# Mutating a two-helix minibinder against SrrA

The target was the transcriptional regulatory protein SrrA from an uncultured Oscillibacter species.

Target sequence: MMELVSRVRALLRRAGQGAQRRTLSCGAVTLDHDRHEVRVSDQPVSLTLKEYDLLHFLVRNPGMVFTREKLLSDVWGYDYEGGTRTVDVHVQTLRQKLGESAKIIQTVRGVGYRAGEGRT

Starting binder: SDEDEDELFEAFFRYFYENHSDFYDRLNELEDERDDDDEELREFRREFDRLFDESYDDFLRLLD

The two are predicted to dock like this:
């Protein structure tokens, strides 16, 4: 227990020291996770919390394909009551808000979605 | 083709959002403000599924 607490404190300290900044980029899209902010070509974009969480989940795992069921479980919660339809709608609203950078969110037909900087 | 199907699906989502943007925006407000066990949020999530399916049926009829 004490080693775990010490490791957690070390991780929190590093997060405040720059080298552990929680900034992610994909193409022209930048996420500052500490500030919960998204920019496209350095212009701020206003996302809902679920839109942000979905985008962040994909971009922190670049190139990995996630099923709609996995995205629902990890972004909306394990015990979400309902179908996966909300995932598709949030991807669409994300794409609309990302404009020309919508291409970083890729549909993998029959499987789900992934983030990447180009077409695959 | 797969590209045509993607474009059709994107067109449907635009149709859905244009017809239900107030509902969708309110749902997202509840998602931001409420815990997952909140009854109003759960009712909106269930209604979302119904509206989605109804809107999809309506959209397909427009393609006839």
């Amino acid at each position: 227990m004490m080693e775990l607490v010490s490791r957690v404190r070390a991780l929190l300290r590093r997060a405040g020291q720059g080298a552990q900044r929680r900034t992610l980029s994909c193409g022209a899209v930048t996420l500052d996770h500490d500030r919960h902010e998204v920019r496209v070509s350095d212009q701020p974009v206003s996302l809902t919390l679920k839109e942000y969480d979905l985008l962040h989940f994909l971009v922190r795992n670049p190139g990995m394909v996630f099923t709609r069921e996995k995205l629902l479980s990890d972004v909306w919660g394990y015990d979400y009551e309902g179908g996966t339809r909300t995932v598709d709608v949030h991807v669409q609203t994300l794409r609309q808000k990302l404009g020309e950078s919508a291409k970083i969110i890729q549909t993998v037909r029959g499987v789900g979605y992934r983030a990447g900087e180009g077409r695959t | 083709s797969d590209e045509d199907e993607d474009e059709l699906f994107e067109a449907f989502f635009r149709y859905f959002y244009e017809n239900h943007s107030d509902f969708y925006d309110r749902l997202n407000e509840l998602e931001d403000e409420r815990d997952d066990d909140d009854e109003e949020l759960r009712e909106f999530r269930r209604e979302f599924d119904r509206l989605f399916d109804e809107s999809y049926d309506d959209f397909l009829r427009l393609l006839d």

Every structure and binding outcome described here was computed rather than measured.

## Round 1: p.Arg14Ala

Arg14, in the binder's first helix, grazed the target's Gln92 and Gln96. With alanine there, predicted binding was essentially unchanged, and the starting design was retained. Ala14 made no lasting contact, suggesting that the arginine had contributed little.

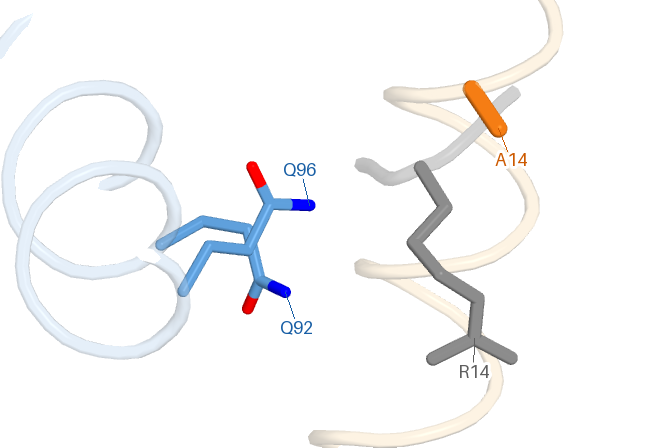
The p.Arg14Ala mutation beside target Gln92 and Gln96, with the old side chain gray, the new one orange and target residues blue. Dashes in these pictures mark polar contacts in a single prediction; a bond that most other predictions lack is treated as absent in the text.

## Round 2: p.Tyr17Met

Tyr17, also in the first helix, had no stable contact with SrrA. Methionine greatly improved predicted binding, giving a new best design so far. Met17 brushed target Val89 and Thr93, while binder Phe9 gained contact with target Gln92. A flexible, nonpolar chain may have fitted better here, although such light contacts hardly explained so large a gain.

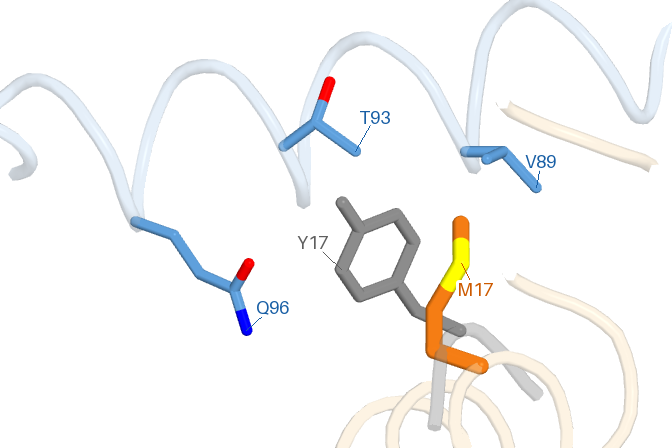
The p.Tyr17Met mutation with target Val89, Thr93 and Gln96.

## Round 3: p.Asp6Leu

Early in the first helix, Asp6 formed a salt bridge with target Arg109. Predicted affinity fell sharply with leucine, and aspartate stayed. Leu6 found no steady partner and could not offset the arginine's charge. That probably mattered, though the bridge had also vanished in round 1 without evident cost.

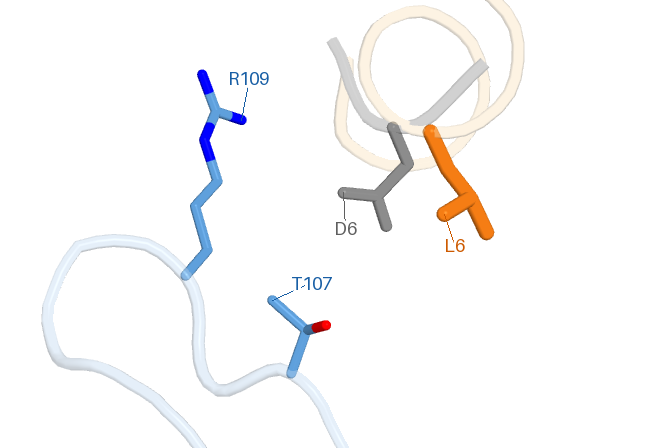
The p.Asp6Leu mutation with target Thr107 and Arg109.

## Round 4: p.Phe9Tyr

The binder's Phe9 rested against target Asp88 and Gln92. Adding a hydroxyl to its ring strongly reduced predicted binding, and the mutation was dropped. Tyr9 only skimmed Asp88, perhaps because the site accommodated a polar group poorly.

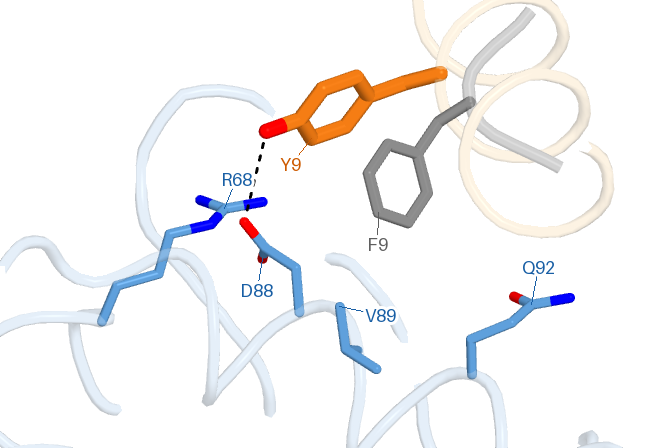
The p.Phe9Tyr mutation with target Arg68, Asp88, Val89 and Gln92.

## Round 5: p.Phe13Gln

One turn along, binder Phe13 covered target Val89, Gln92, Thr93 and Gln96. Glutamine brought a large fall in predicted affinity and was rejected. It made only faint contact with target Asp88, Gln92 and Tyr113, suggesting that a polar amide could not replace the hydrophobic cover.

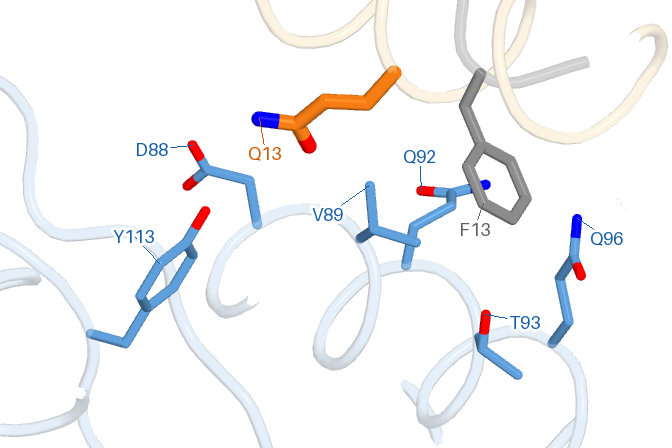
The p.Phe13Gln mutation with target Asp88, Val89, Gln92, Thr93, Gln96 and Tyr113.

## Round 6: p.Phe48Met

In the binder's second helix, Phe48 lay against target Arg85, Thr86 and Val89. Predicted binding was reduced with methionine, so phenylalanine remained. Met48 still reached Thr86 and Val89 but missed Arg85, which a broad ring probably met more easily.

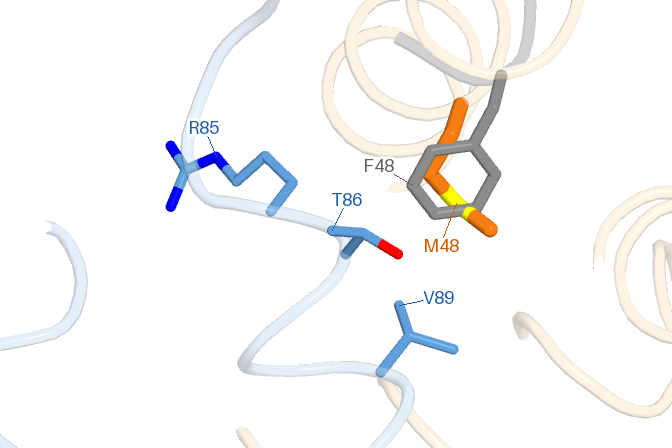
The p.Phe48Met mutation with target Arg85, Thr86 and Val89.

## Round 7: p.Phe52Arg

The binder's nearby Phe52 leaned on target Arg85 and Val89. Arginine greatly reduced predicted binding and was discarded. The variant could not be placed reliably on the target, so its contacts were unknown. A positive charge beside Arg85 and lost hydrophobic packing were plausible causes.

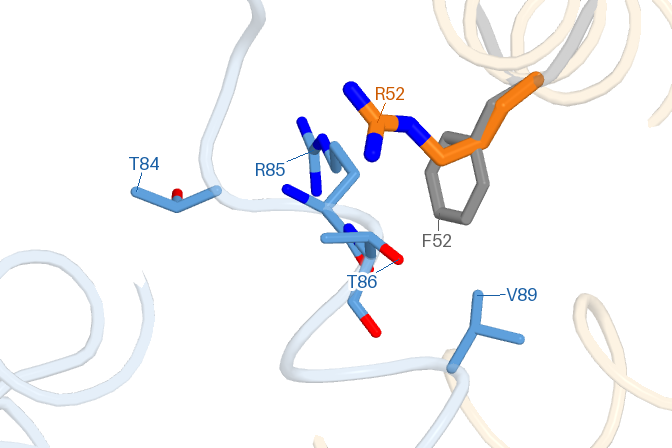
The p.Phe52Arg variant overlaid on the earlier design's pose, with target Thr84, Arg85, Thr86 and Val89.

## Round 8: p.Asp53Ala

Asp53, in the second helix, lay only lightly against target Arg85 in the best design so far. On mutation to alanine, predicted affinity fell steeply, and aspartate was kept. Ala53 had no lasting contact, and binder Phe48 lost Arg85. The acid, which had formed a salt bridge with Arg85 in the starting model, may have helped position that arginine.

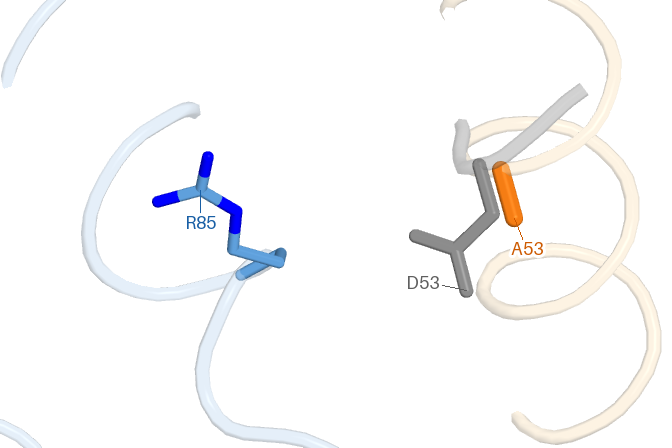
The p.Asp53Ala mutation with target Arg85.

## Round 9: p.Arg45Phe

The second helix's Arg45 touched target Tyr80 and sat near the similarly charged target Lys50. Predicted binding was much reduced by phenylalanine, which was not adopted. The ring met Tyr80 and Gly82, but the binder shifted, and its Asp32 lost a hydrogen bond to the backbone of target Leu49. That displacement seemed to outweigh any relief of repulsion.

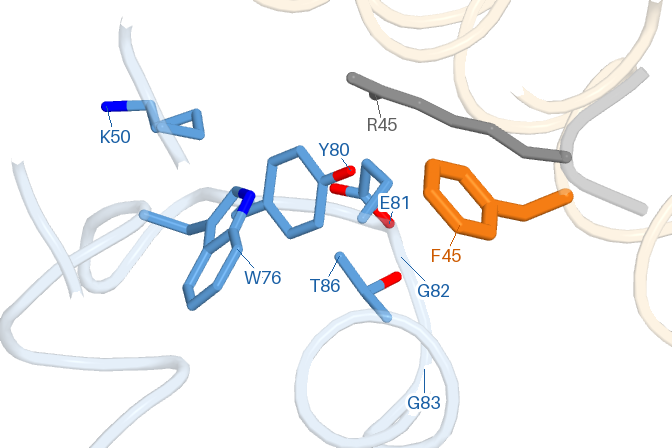
The p.Arg45Phe mutation with target Lys50, Trp76, Tyr80, Glu81, Gly82, Gly83 and Thr86.

## Round 10: p.Asn28Tyr

Late in the first helix, Asn28 nestled against target Thr48. Tyrosine caused a large drop in predicted affinity, so asparagine stayed. No dependable binding arrangement emerged; the ring may have been too bulky for this polar site.

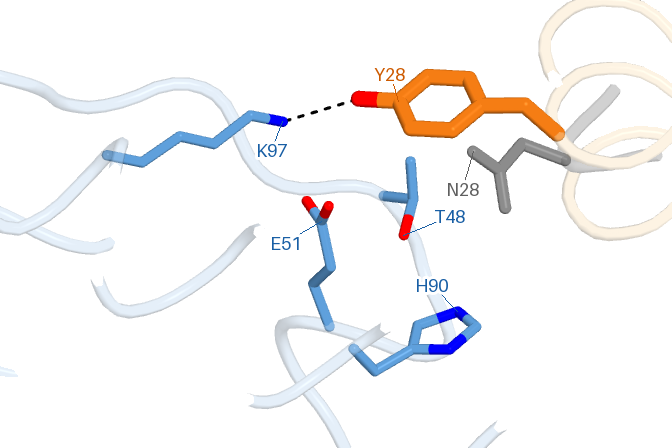
The p.Asn28Tyr mutation with target Thr48, Glu51, His90 and Lys97.

## Round 11: p.Phe52Ile

Binder Phe52, against target Arg85 and Val89, was next changed to isoleucine. Predicted binding was reduced, and the mutation was set aside. Ile52 kept both partners, but binder Phe48 lost Arg85, suggesting that the ring also supported neighboring contacts.

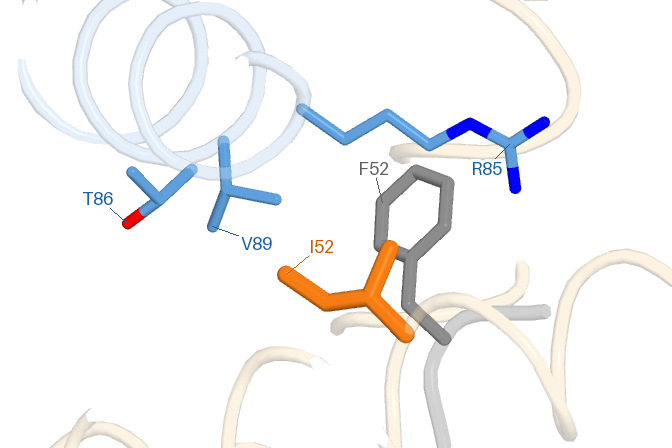
The p.Phe52Ile mutation with target Arg85, Thr86 and Val89.

## Round 12: p.Phe9Gln

Glutamine replaced binder Phe9, which contacted target Asp88 and Gln92. Predicted affinity fell markedly, and phenylalanine was retained. Gln9 merely grazed Gln92, and binder Phe13 lost target Thr93 and Gln96. As with tyrosine, added polarity appeared to loosen the packing.

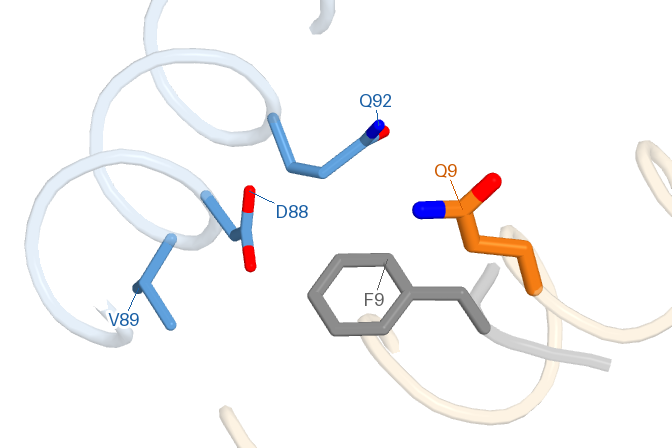
The p.Phe9Gln mutation with target Asp88, Val89 and Gln92.

## Round 13: p.Phe13Leu

Binder Phe13, spanning target Val89, Gln92, Thr93 and Gln96, was changed to leucine. Predicted binding improved, and this became the best design so far. Leu13 sat against target Asp88 and Gln92, while binder Phe16 and Met17 settled onto Val89. Unlike glutamine, leucine kept the position hydrophobic, and its smaller size may have let its neighbors approach.

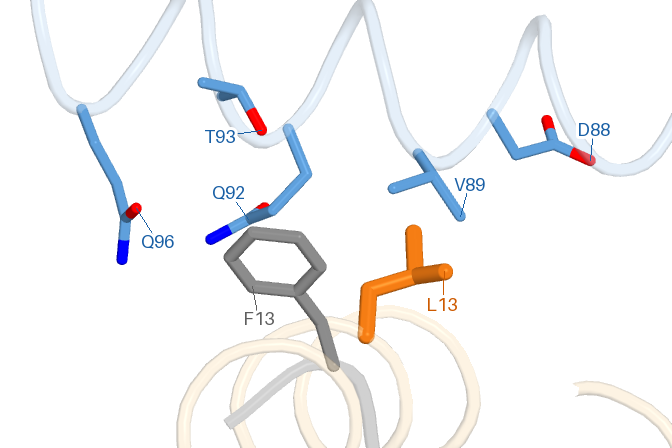
The p.Phe13Leu mutation with target Asp88, Val89, Gln92, Thr93 and Gln96.

## Round 14: p.Tyr24His

Tyr24, in the first helix, hydrogen-bonded to target Glu51 and lay across Val89, His90 and Thr93. Histidine greatly reduced predicted binding and was rejected. Of those partners only Val89 remained, and binder Asn28 lost its hydrogen bond to target Thr48. The smaller ring probably lacked the necessary reach.

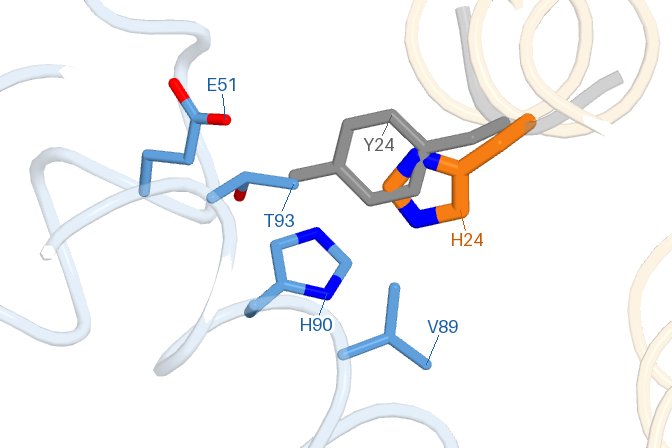
The p.Tyr24His mutation with target Glu51, Val89, His90 and Thr93.

## Round 15: p.Phe52Ile

Isoleucine again replaced binder Phe52 at target Arg85 and Val89, now in the design carrying Leu13. Predicted affinity fell sharply, and phenylalanine stayed. Ile52 retained both contacts, but binder Phe48 and Asp49 lost Arg85, including Asp49's salt bridge. This wider disruption may explain the heavier penalty than in round 11.

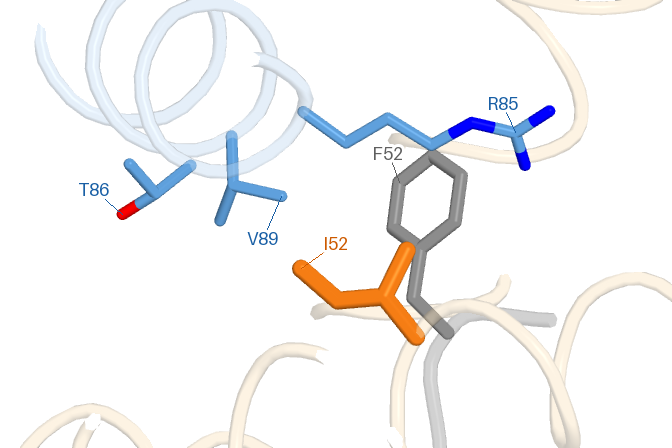
The p.Phe52Ile mutation with target Arg85, Thr86 and Val89.

## Round 16: p.Asp25Glu

Asp25, in the first helix, had no persistent target partner. Lengthening it to glutamate left predicted binding about the same, and the mutation was not carried forward. Glu25 likewise made no steady contact and kept the same charge, consistent with the neutral result.

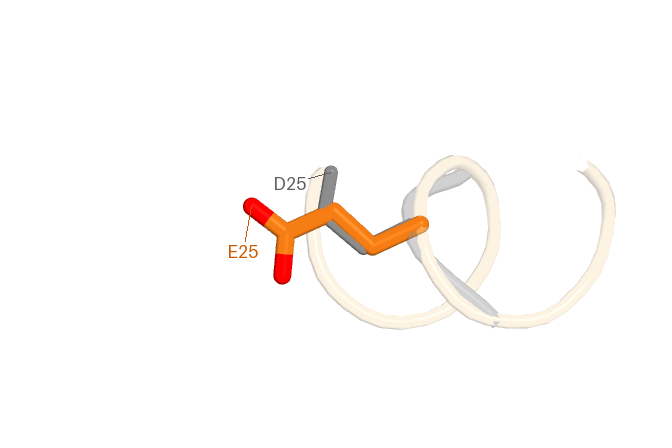
The p.Asp25Glu mutation, with no target residue close enough to draw.

## Round 17: p.Phe48Tyr

Binder Phe48, against target Arg85, Thr86 and Val89, was changed to tyrosine. The fall in predicted affinity was large, and phenylalanine remained. Tyr48 lost Arg85 and only brushed the other two. Taken with methionine, this suggested that the site needed a ring without a polar tip.

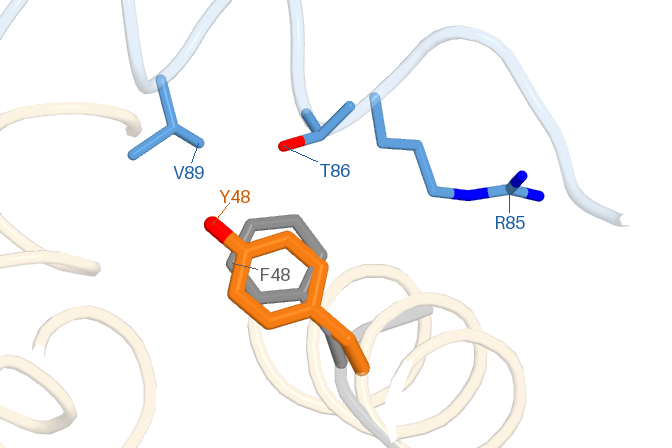
The p.Phe48Tyr mutation with target Arg85, Thr86 and Val89.

## The design with p.Phe13Leu and p.Tyr17Met

The best design overall carried these two mutations. Its predicted binding was greatly improved over the start, and its interface was modelled with confidence.

Final binder: SDEDEDELFEAFLRYFMENHSDFYDRLNELEDERDDDDEELREFRREFDRLFDESYDDFLRLLD

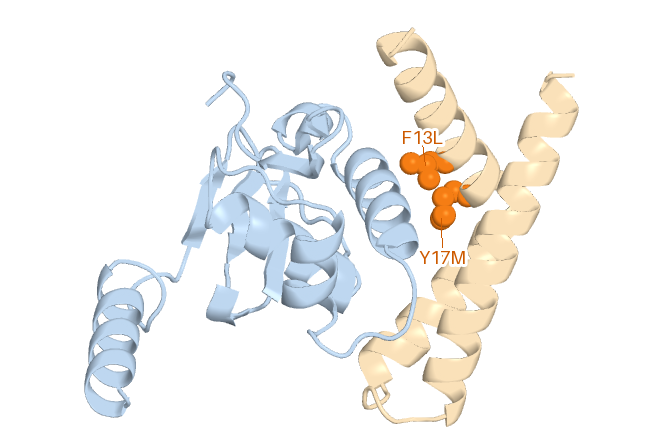
The final complex, with the target pale blue, the binder pale orange and the mutated side chains as orange spheres.

## What the predictions favored against SrrA

The predictions favored hydrophobic cover for the target helix running from Arg85 to Thr93, especially Val89. On the binder, this meant phenylalanine at 9, 48 and 52, leucine at 13 and methionine at 17, with Phe16 alongside. Tyr24 combined packing with a hydrogen bond to target Glu51.

Around this core, the models favored acids facing the target's arginines: binder Asp6 at Arg109, and Asp49 and Asp53 at Arg85. A small polar residue suited binder position 28, where asparagine hydrogen-bonded to target Thr48 and His90. Binder positions 14 and 25 tolerated the mutations tried.

The predictions argued against more polar side chains at binder positions 9, 13, 48 and 52, even a single added hydroxyl at 9 or 48. They also disfavored removing the rings at 48 and 52, shortening Tyr24, neutralizing Asp6 or Asp53, and placing aromatic rings at 28 or 45.